# Mutations in an antibody Fv against an RNA-binding S4 domain-containing protein

The starting design was an antibody Fv that sat on a loop-rich face of an RNA-binding S4 domain-containing protein from Actinomycetes. All structures and binding changes described here were predicted computationally rather than observed.

Target sequence: MNDVPVKLPIRLGQFLKLANLAESGAHARELVENGDVLLNGAPCTQRGKQLTEGDKVSAHGETITVVAE

Starting design: VH: QVQLVQSGAEVKKPGASVKVSCKASGYTFTDLLIHWVRQAPGQGLEWMGWIFPLKGKTNFAQIFQGRVTLTRDTSISTAYMDLNRLKSDDTAVYYCARPLLTKDNTNGNTLGVWGAGTTVTVSS VL: DIQMTQSPSSLSASVGDRVTITCQASQDISKKLNWYQQQPGKAPKLLIYDATSLHTGVPSRFSGSGSGTDFTFTISSLQPEDIGTYYCQQYSTGVTFGGGTKLEIK

Computed backbone of the complex, before any changes:
Amino acid sequence: MNDVPVKLPIRLGQFLKLANLAESGAHARELVENGDVLLNGAPCTQRGKQLTEGDKVSAHGETITVVAE
Amino acid sequence: QVQLVQSGAEVKKPGASVKVSCKASGYTFTDLLIHWVRQAPGQGLEWMGWIFPLKGKTNFAQIFQGRVTLTRDTSISTAYMDLNRLKSDDTAVYYCARPLLTKDNTNGNTLGVWGAGTTVTVSS
Amino acid sequence: DIQMTQSPSSLSASVGDRVTITCQASQDISKKLNWYQQQPGKAPKLLIYDATSLHTGVPSRFSGSGSGTDFTFTISSLQPEDIGTYYCQQYSTGVTFGGGTKLEIK
């Protein structure tokens, strides 16, 4: 089960850190800018993208689902 | 104004390959995916895959794995779809499409801009 | 893979009628569903995204509802220019289109 409960709204960059897909803000920014983060299976280069319940965020071959607390 | 301009109709024999082009204008080509969707005569829409022009990353529908190649040339803002080992049931209109880009939705899987389509006919 | 079952496959209606088209997903897709219109001889056109959001420039007679597995697309008062085929499309896992609903005017 790869679900991470979070308070919504949350931005992509914040979620990457919260879910341990990125080690730091700088790491999250680099992943996003390089197109290495998938949102629902598609590259997302907007670190400020607001996530919604059911969004699937992928990095490093790992996929985490956004679930509302 | 955003446009996707596709290459012209193709007639091919079984076993051949086809390469369809999709030239983008009116936005920064490397910012957004190009999706490929086909439609056989009288049939529905079938997603084939996408390419992310920034680094050339691709993703394909499983049924097209090994038969489709997606490429791009960023110097001319053009994406390409190659389909090999053509069969008669590959006869279809092939569309390129780009994601919607708005303040409200920047989802890479919501196809807001479409090319006019390229008819590929495969006949013996 | 997520299967999208669209109903009906075709329908014929009169100008002014209320038209309802449904899509059912084989598993929960939240609101990760879009609706497209394809008029004869033309490329598809986005109408509704994320189940309920109306794309810019789309007339307000078009609406969408649903979440999870069951989704509805409605035209409140059918106009002659609404002829075409309507497709739903999910993006929760991969990308899958419904089979389409061909809408004809009586």
């Amino acid at each position: 089960m790869n679900d991470v409960p979070v308070k919504l709204p949350i931005r992509l960059g914040q979620f990457l850190k919260l879910a341990n897909l990125a080690e730091s803000g700088a790491h999250a920014r680099e992943l996003v800018e390089n197109g290495d983060v998938l949102l629902n299976g598609a590259p997302c280069t907007q670190r400020g993208k607001q996530l919604t319940e059911g969004d699937k965020v992928s990095a490093h071959g790992e996929t985490i689902t956004v679930v509302a607390e | 104004q955003v446009q996707l301009v596709q290459s012209g109709a193709e007639v091919k024999k079984p076993g051949a390959s086809v390469k369809v082009s999709c030239k983008a204008s009116g936005y920064t080509f490397t910012d957004l995916l190009i999706h490929w969707v086909r439609q056989a005569p009288g049939q529905g829409l079938e997603w084939m895959g996408w390419i992310f022009p920034l680094k050339g990353k691709t993703n394909f529908a499983q049924i097209f794995q090994g038969r489709v190649t997606l490429t791009r040339d960023t110097s001319i803002s053009t994406a390409y779809m190659d389909l090999n080992r053509l069969k008669s049931d590959d006869t279809a209109v092939y569309y390129c499409a780009r994601p919607l880009l708005t303040k409200d939705n920047t989802n890479g899987n919501t196809l807001g801009v479409w090319g006019a389509g390229t008819t590929v006919t495969v006949s013996s | 893979d997520i299967q999208m079952t669209q109903s009906p496959s075709s329908l014929s209606a009169s100008v002014g009628d209320r038209v309802t088209i449904t899509c059912q997903a084989s598993q929960d897709i939240s609101k990760k569903l879009n609706w497209y219109q394809q008029q004869p001889g033309k490329a598809p056109k986005l109408l509704i995204y994320d189940a309920t959001s109306l794309h810019t420039g789309v007339p307000s007679r078009f609406s969408g509802s649903g979440s999870g597995t069951d989704f509805t697309f409605t035209i409140s008062s059918l106009q002659p220019e609404d002829i075409g085929t309507y497709y739903c499309q999910q993006y929760s896992t991969g990308v899958t289109f419904g089979g389409g609903t061909k809408l004809e005017i009586k």

Residues are numbered sequentially along each chain, not by an antibody scheme. Heavy-chain Leu33, Trp50 and Phe52 clustered against target Pro43, while heavy-chain Lys55, Thr106 and Asn109 met target Asn34, Gln46 and Asn40, respectively. Light-chain Ser30 and Lys32 engaged the target segment from Thr52 to Asp55. Light-chain Tyr91 rested against target Asn40, and light-chain Ser92 and Thr93 hydrogen-bonded to target Lys56.

Each step introduced one mutation into the template, the best design up to that point.

## Step 1: light-chain Y91W

Light-chain Tyr91, in CDR-L3, lay against target Asn40 and was replaced with tryptophan. The mutation was predicted to weaken binding greatly, and the template was kept. No reliable pose emerged, possibly because the larger ring did not fit beside Asn40.

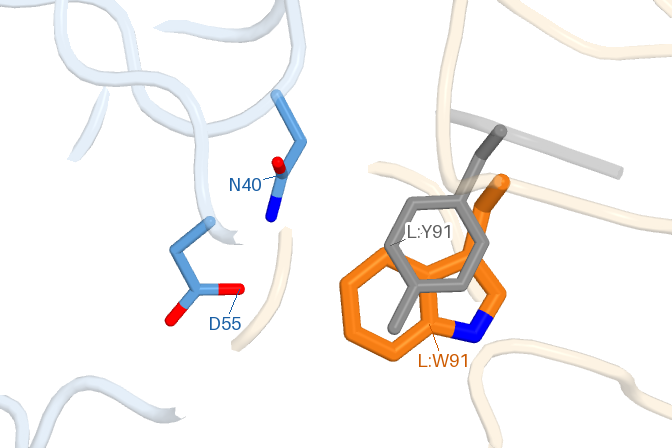
Light-chain Y91W, with the old side chain in gray, the new one in orange and target Asn40 and Asp55 in blue. Each close-up shows one of several predicted models, with close polar atoms joined by dashes; some don't hold up in repeat predictions, and the text doesn't count them.

## Step 2: heavy-chain D31N

Heavy-chain Asp31, in CDR-H1, only grazed target Thr45. Changing it to asparagine was predicted to diminish binding sharply, so the template stayed. The variant could not be placed with confidence. Asparagine preserves size but removes charge, suggesting that the charge mattered despite the minimal contact.

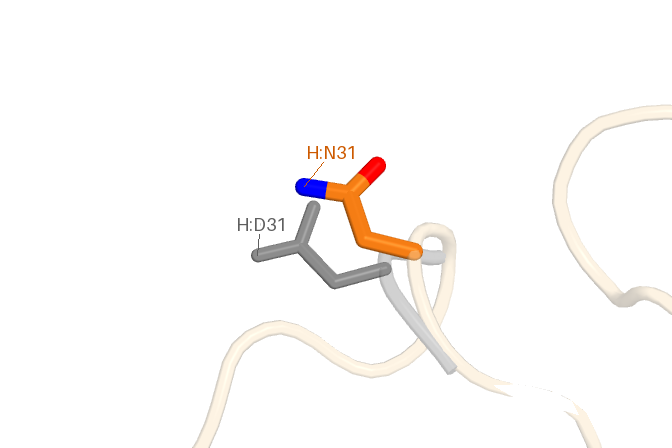
Heavy-chain D31N, with the variant laid onto the template's pose.

## Step 3: heavy-chain L111M

Methionine replaced heavy-chain Leu111, a CDR-H3 residue with no persistent target contact. This was predicted to strengthen binding, and the variant became the template. Methionine made no lasting contact either, so the contacts did not explain the gain. An indirect effect on the loop was possible.

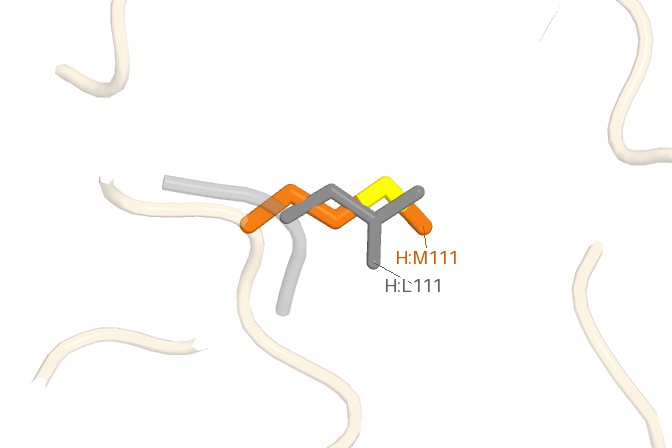
Heavy-chain L111M, with no target residue near enough to be drawn.

## Step 4: heavy-chain D31H

Heavy-chain Asp31, at the fringe of target Thr45, was changed to histidine. Binding was predicted to weaken substantially, and aspartate was retained. Histidine still only brushed Thr45, but the pose shifted. Heavy-chain Phe52 gained contact with target Gly35, while heavy-chain Lys55 and light-chain Lys32 lost hydrogen bonds to the target backbone at Asn34 and Glu53, respectively. Loss of the negative charge was again a plausible cause.

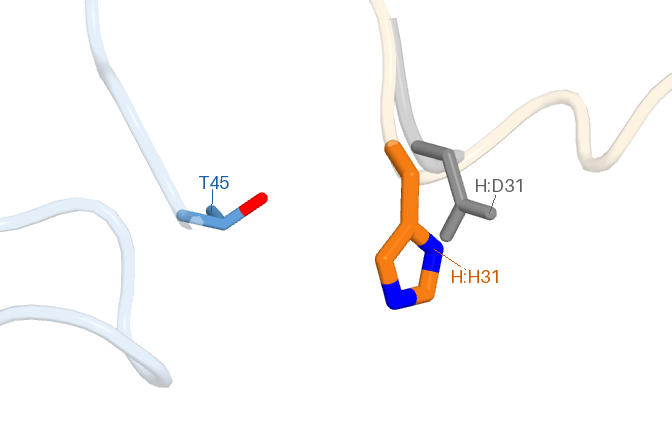
Heavy-chain D31H beside target Thr45.

## Step 5: heavy-chain N107E

In CDR-H3, heavy-chain Asn107 made marginal contact with target Lys49. Glutamate here was predicted to boost binding and was carried forward. It hydrogen-bonded to target Asn40, and light-chain Lys32 gained packing against target Gly54. These additions may have outweighed the cost of bringing a carboxylate near the negatively charged target Asp55.

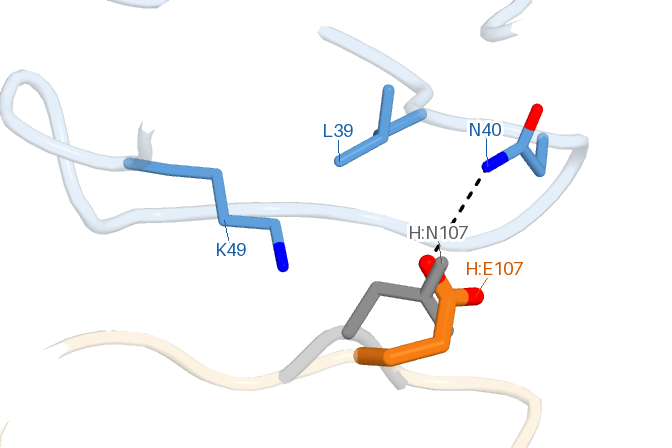
Heavy-chain N107E with target Leu39, Asn40 and Lys49.

## Step 6: light-chain S30R

Light-chain Ser30, in CDR-L1, hydrogen-bonded to the backbone of target Glu53. Its mutation to arginine was predicted to diminish binding greatly and was discarded. Arginine lay against target Glu53 and Gly54 and formed a salt bridge with Glu53, but light-chain Lys32 lost its contacts with both residues. The new charge may have displaced this positively charged neighbor, costing more than the salt bridge returned.

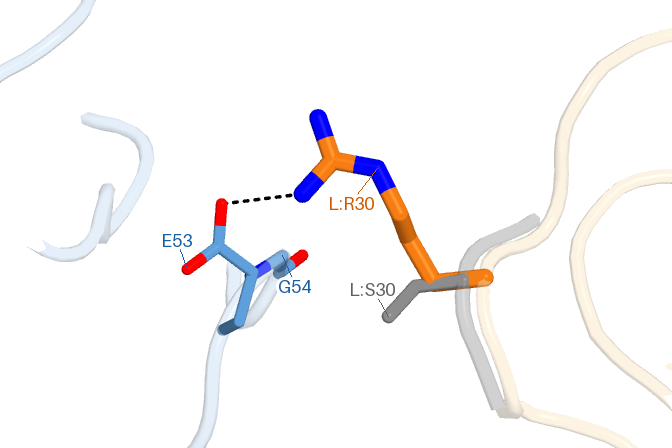
Light-chain S30R with target Glu53 and Gly54.

## Step 7: heavy-chain N105H

Heavy-chain Asn105, which rested against target Lys49 from CDR-H3, became histidine. The change was predicted to weaken binding and was not kept. Histidine only skimmed Lys49, suggesting that its ring fitted less closely than the smaller amide.

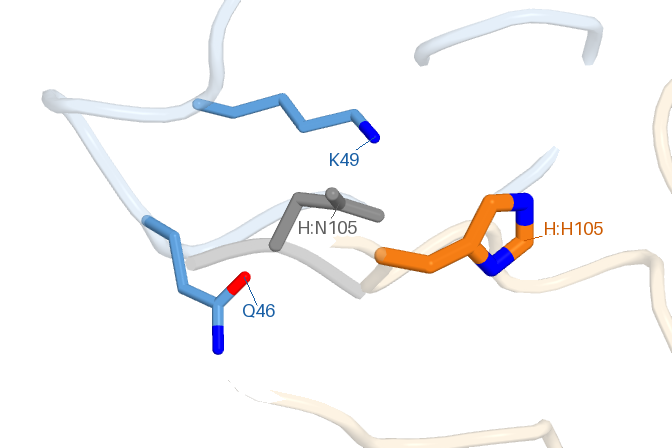
Heavy-chain N105H with target Gln46 and Lys49.

## Step 8: heavy-chain F52P

Heavy-chain Phe52, in CDR-H2, covered target Pro43 and Thr45. Proline in its place was predicted to weaken binding severely, leaving the template unchanged. No dependable pose was found. Proline removes the aromatic surface and constrains the backbone, and either effect could have contributed.

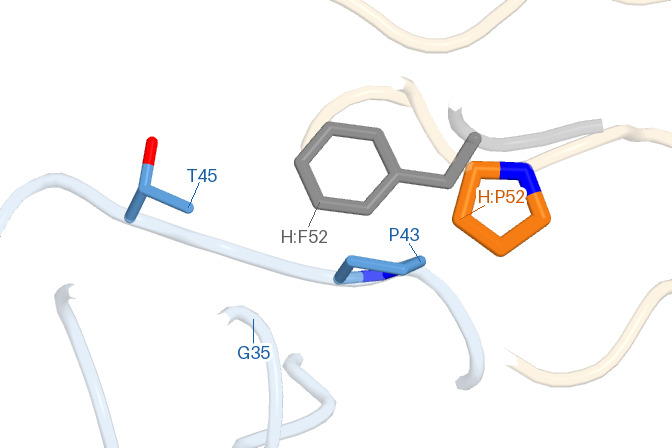
Heavy-chain F52P laid onto the template's pose, with target Gly35, Pro43 and Thr45.

## Step 9: heavy-chain F52Y

Tyrosine added a hydroxyl to the heavy-chain Phe52 ring that spanned target Pro43 and Thr45. Binding was predicted to diminish, so phenylalanine stayed. Tyrosine held Pro43 but lost Thr45, perhaps because the ring had to move to accommodate the polar group.

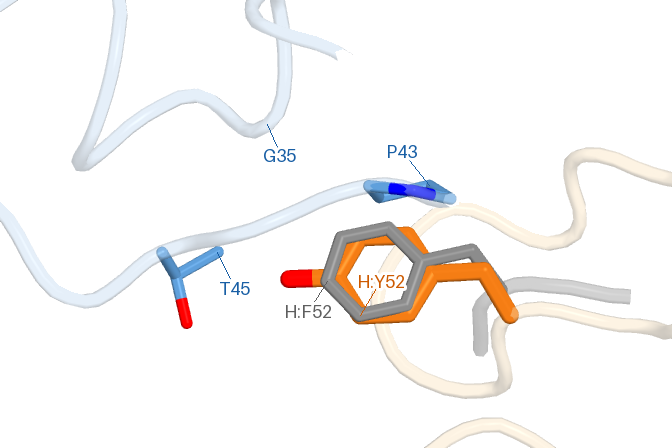
Heavy-chain F52Y with target Gly35, Pro43 and Thr45.

## Step 10: heavy-chain L54V

Heavy-chain Leu54, in CDR-H2, lightly touched target Glu33, Asn34 and Gly35. Shortening it to valine was predicted to weaken binding, and the mutation was dropped. Valine made no consistent target contact, suggesting that even leucine's glancing reach had been useful.

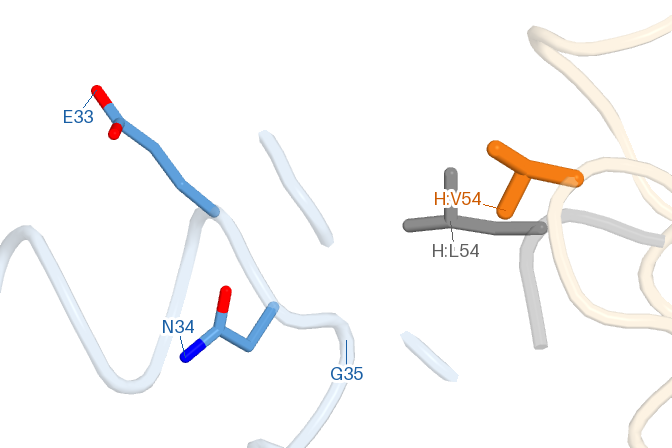
Heavy-chain L54V with target Glu33, Asn34 and Gly35.

## Step 11: light-chain Y91M

Light-chain Tyr91, packed against target Asn40, was exchanged for methionine. This was predicted to diminish binding sharply, and the template stood. As with tryptophan, the pose was uncertain. The site seemed to need tyrosine's particular shape or its hydroxyl, which neither replacement offered.

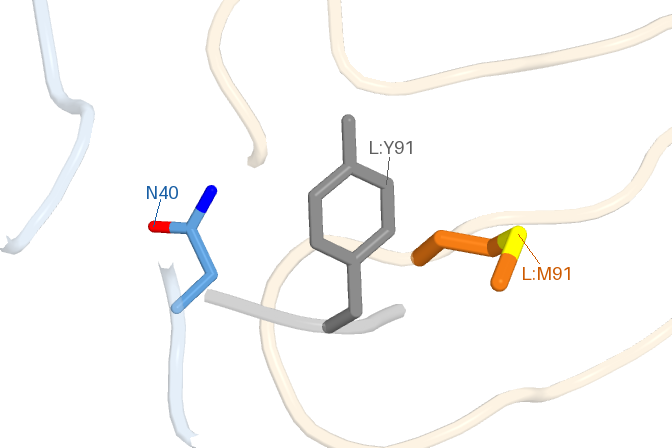
Light-chain Y91M beside target Asn40.

## Step 12: heavy-chain F52L

Leucine replaced heavy-chain Phe52 over target Pro43 and Thr45. The mutation was predicted to weaken binding greatly and was set aside. Leucine contacted only Pro43, implying that hydrophobicity alone could not substitute for a broad, flat ring.

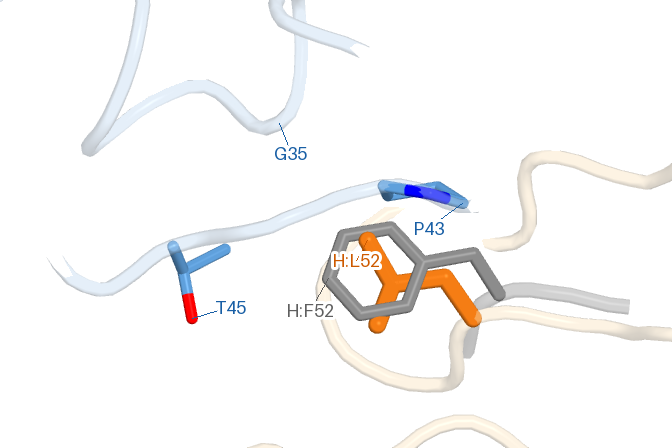
Heavy-chain F52L with target Gly35, Pro43 and Thr45.

## Step 13: light-chain S30Y

Light-chain Ser30, hydrogen-bonded to the target Glu53 backbone, was mutated to tyrosine. The change was predicted to strengthen binding and joined the template. Tyrosine traded that hydrogen bond for packing against target Glu53 and Gly54. Unlike arginine, it left the contacts of light-chain Lys32 intact, so the benefit probably came from covering more surface without disturbing that neighbor.

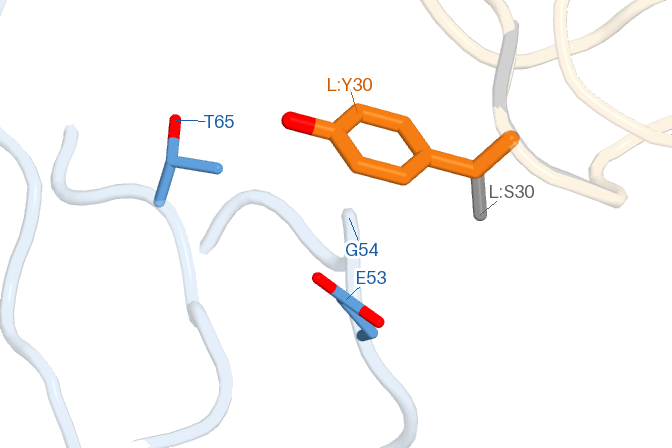
Light-chain S30Y with target Glu53, Gly54 and Thr65.

## Step 14: heavy-chain F52V

Heavy-chain Phe52, still against target Pro43 and Thr45, was changed to valine. Binding was predicted to diminish substantially, and phenylalanine was retained. Valine kept the Pro43 contact but was probably too short to reach Thr45 as well.

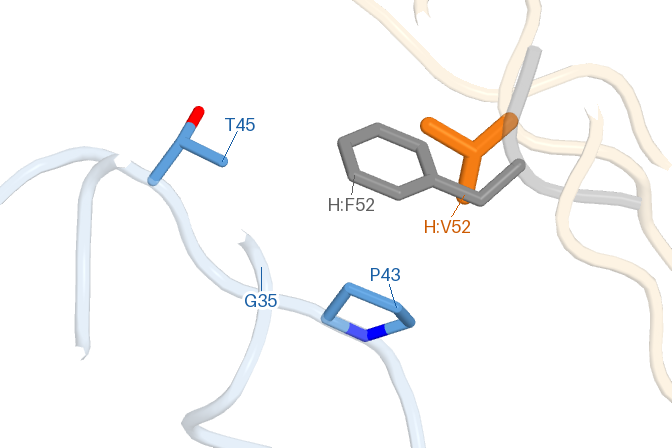
Heavy-chain F52V with target Gly35, Pro43 and Thr45.

## Step 15: heavy-chain T106I

Heavy-chain Thr106, in CDR-H3, hydrogen-bonded through its backbone to target Gln46 and Lys49, and through its side chain to Gln46. Isoleucine was predicted to leave binding about the same and was not adopted. The backbone bonds persisted, and packing against Gln46 replaced the side-chain bond. Heavy-chain Glu107 lost its bond to target Asn40, but also left the vicinity of target Asp55 and gained a salt bridge with target Lys49. These exchanges appeared to cancel.

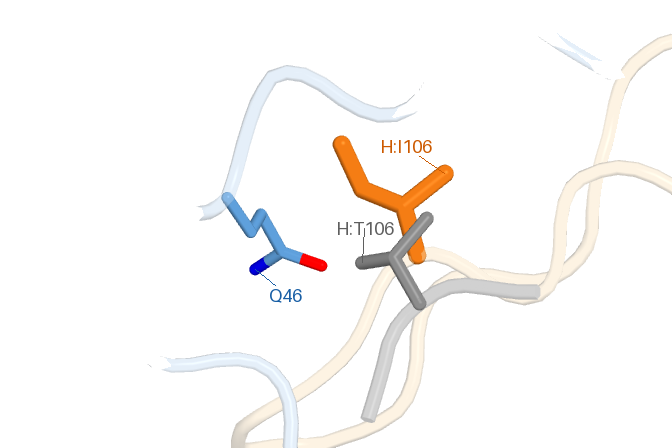
Heavy-chain T106I beside target Gln46.

## Final design: heavy-chain N107E/L111M and light-chain S30Y

The best design combined these three mutations. Together they were predicted to strengthen binding greatly over the starting design, and the interface was modelled with confidence.

Final design: VH: QVQLVQSGAEVKKPGASVKVSCKASGYTFTDLLIHWVRQAPGQGLEWMGWIFPLKGKTNFAQIFQGRVTLTRDTSISTAYMDLNRLKSDDTAVYYCARPLLTKDNTEGNTMGVWGAGTTVTVSS VL: DIQMTQSPSSLSASVGDRVTITCQASQDIYKKLNWYQQQPGKAPKLLIYDATSLHTGVPSRFSGSGSGTDFTFTISSLQPEDIGTYYCQQYSTGVTFGGGTKLEIK

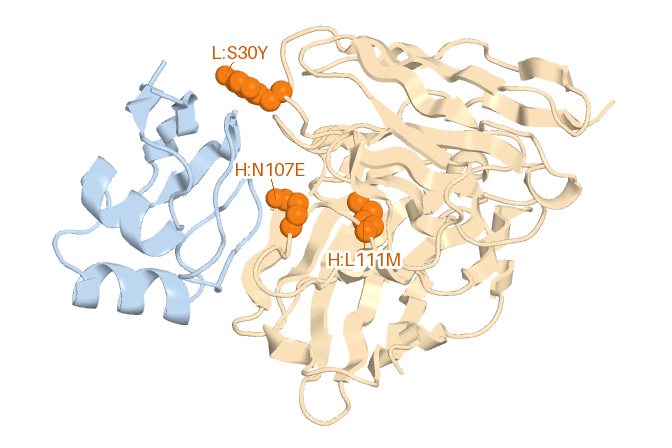
The final complex, with the target in pale blue, the binder in pale orange and the side chains of heavy-chain N107E/L111M and light-chain S30Y as orange spheres.

## What the predictions favored

The predictions favored keeping two aromatic residues: heavy-chain Phe52 across target Pro43 and Thr45, and light-chain Tyr91 against target Asn40. Every replacement tried at either position was predicted to weaken binding, even another aromatic residue.

Around target Glu53 and Gly54, they favored an uncharged ring at light-chain position 30, beside an undisturbed light-chain Lys32 salt-bridged to target Asp55. In the heavy chain, they favored glutamate at 107, within reach of target Asn40, and methionine at 111. Heavy-chain position 106 accepted threonine or isoleucine, probably because its backbone did much of the bonding.

The predictions argued against arginine at light-chain position 30, histidine at heavy-chain position 105, shortening heavy-chain Leu54 and replacing heavy-chain Asp31. The last two residues hardly touched the target, so sparse contact was no assurance that a position was free to change.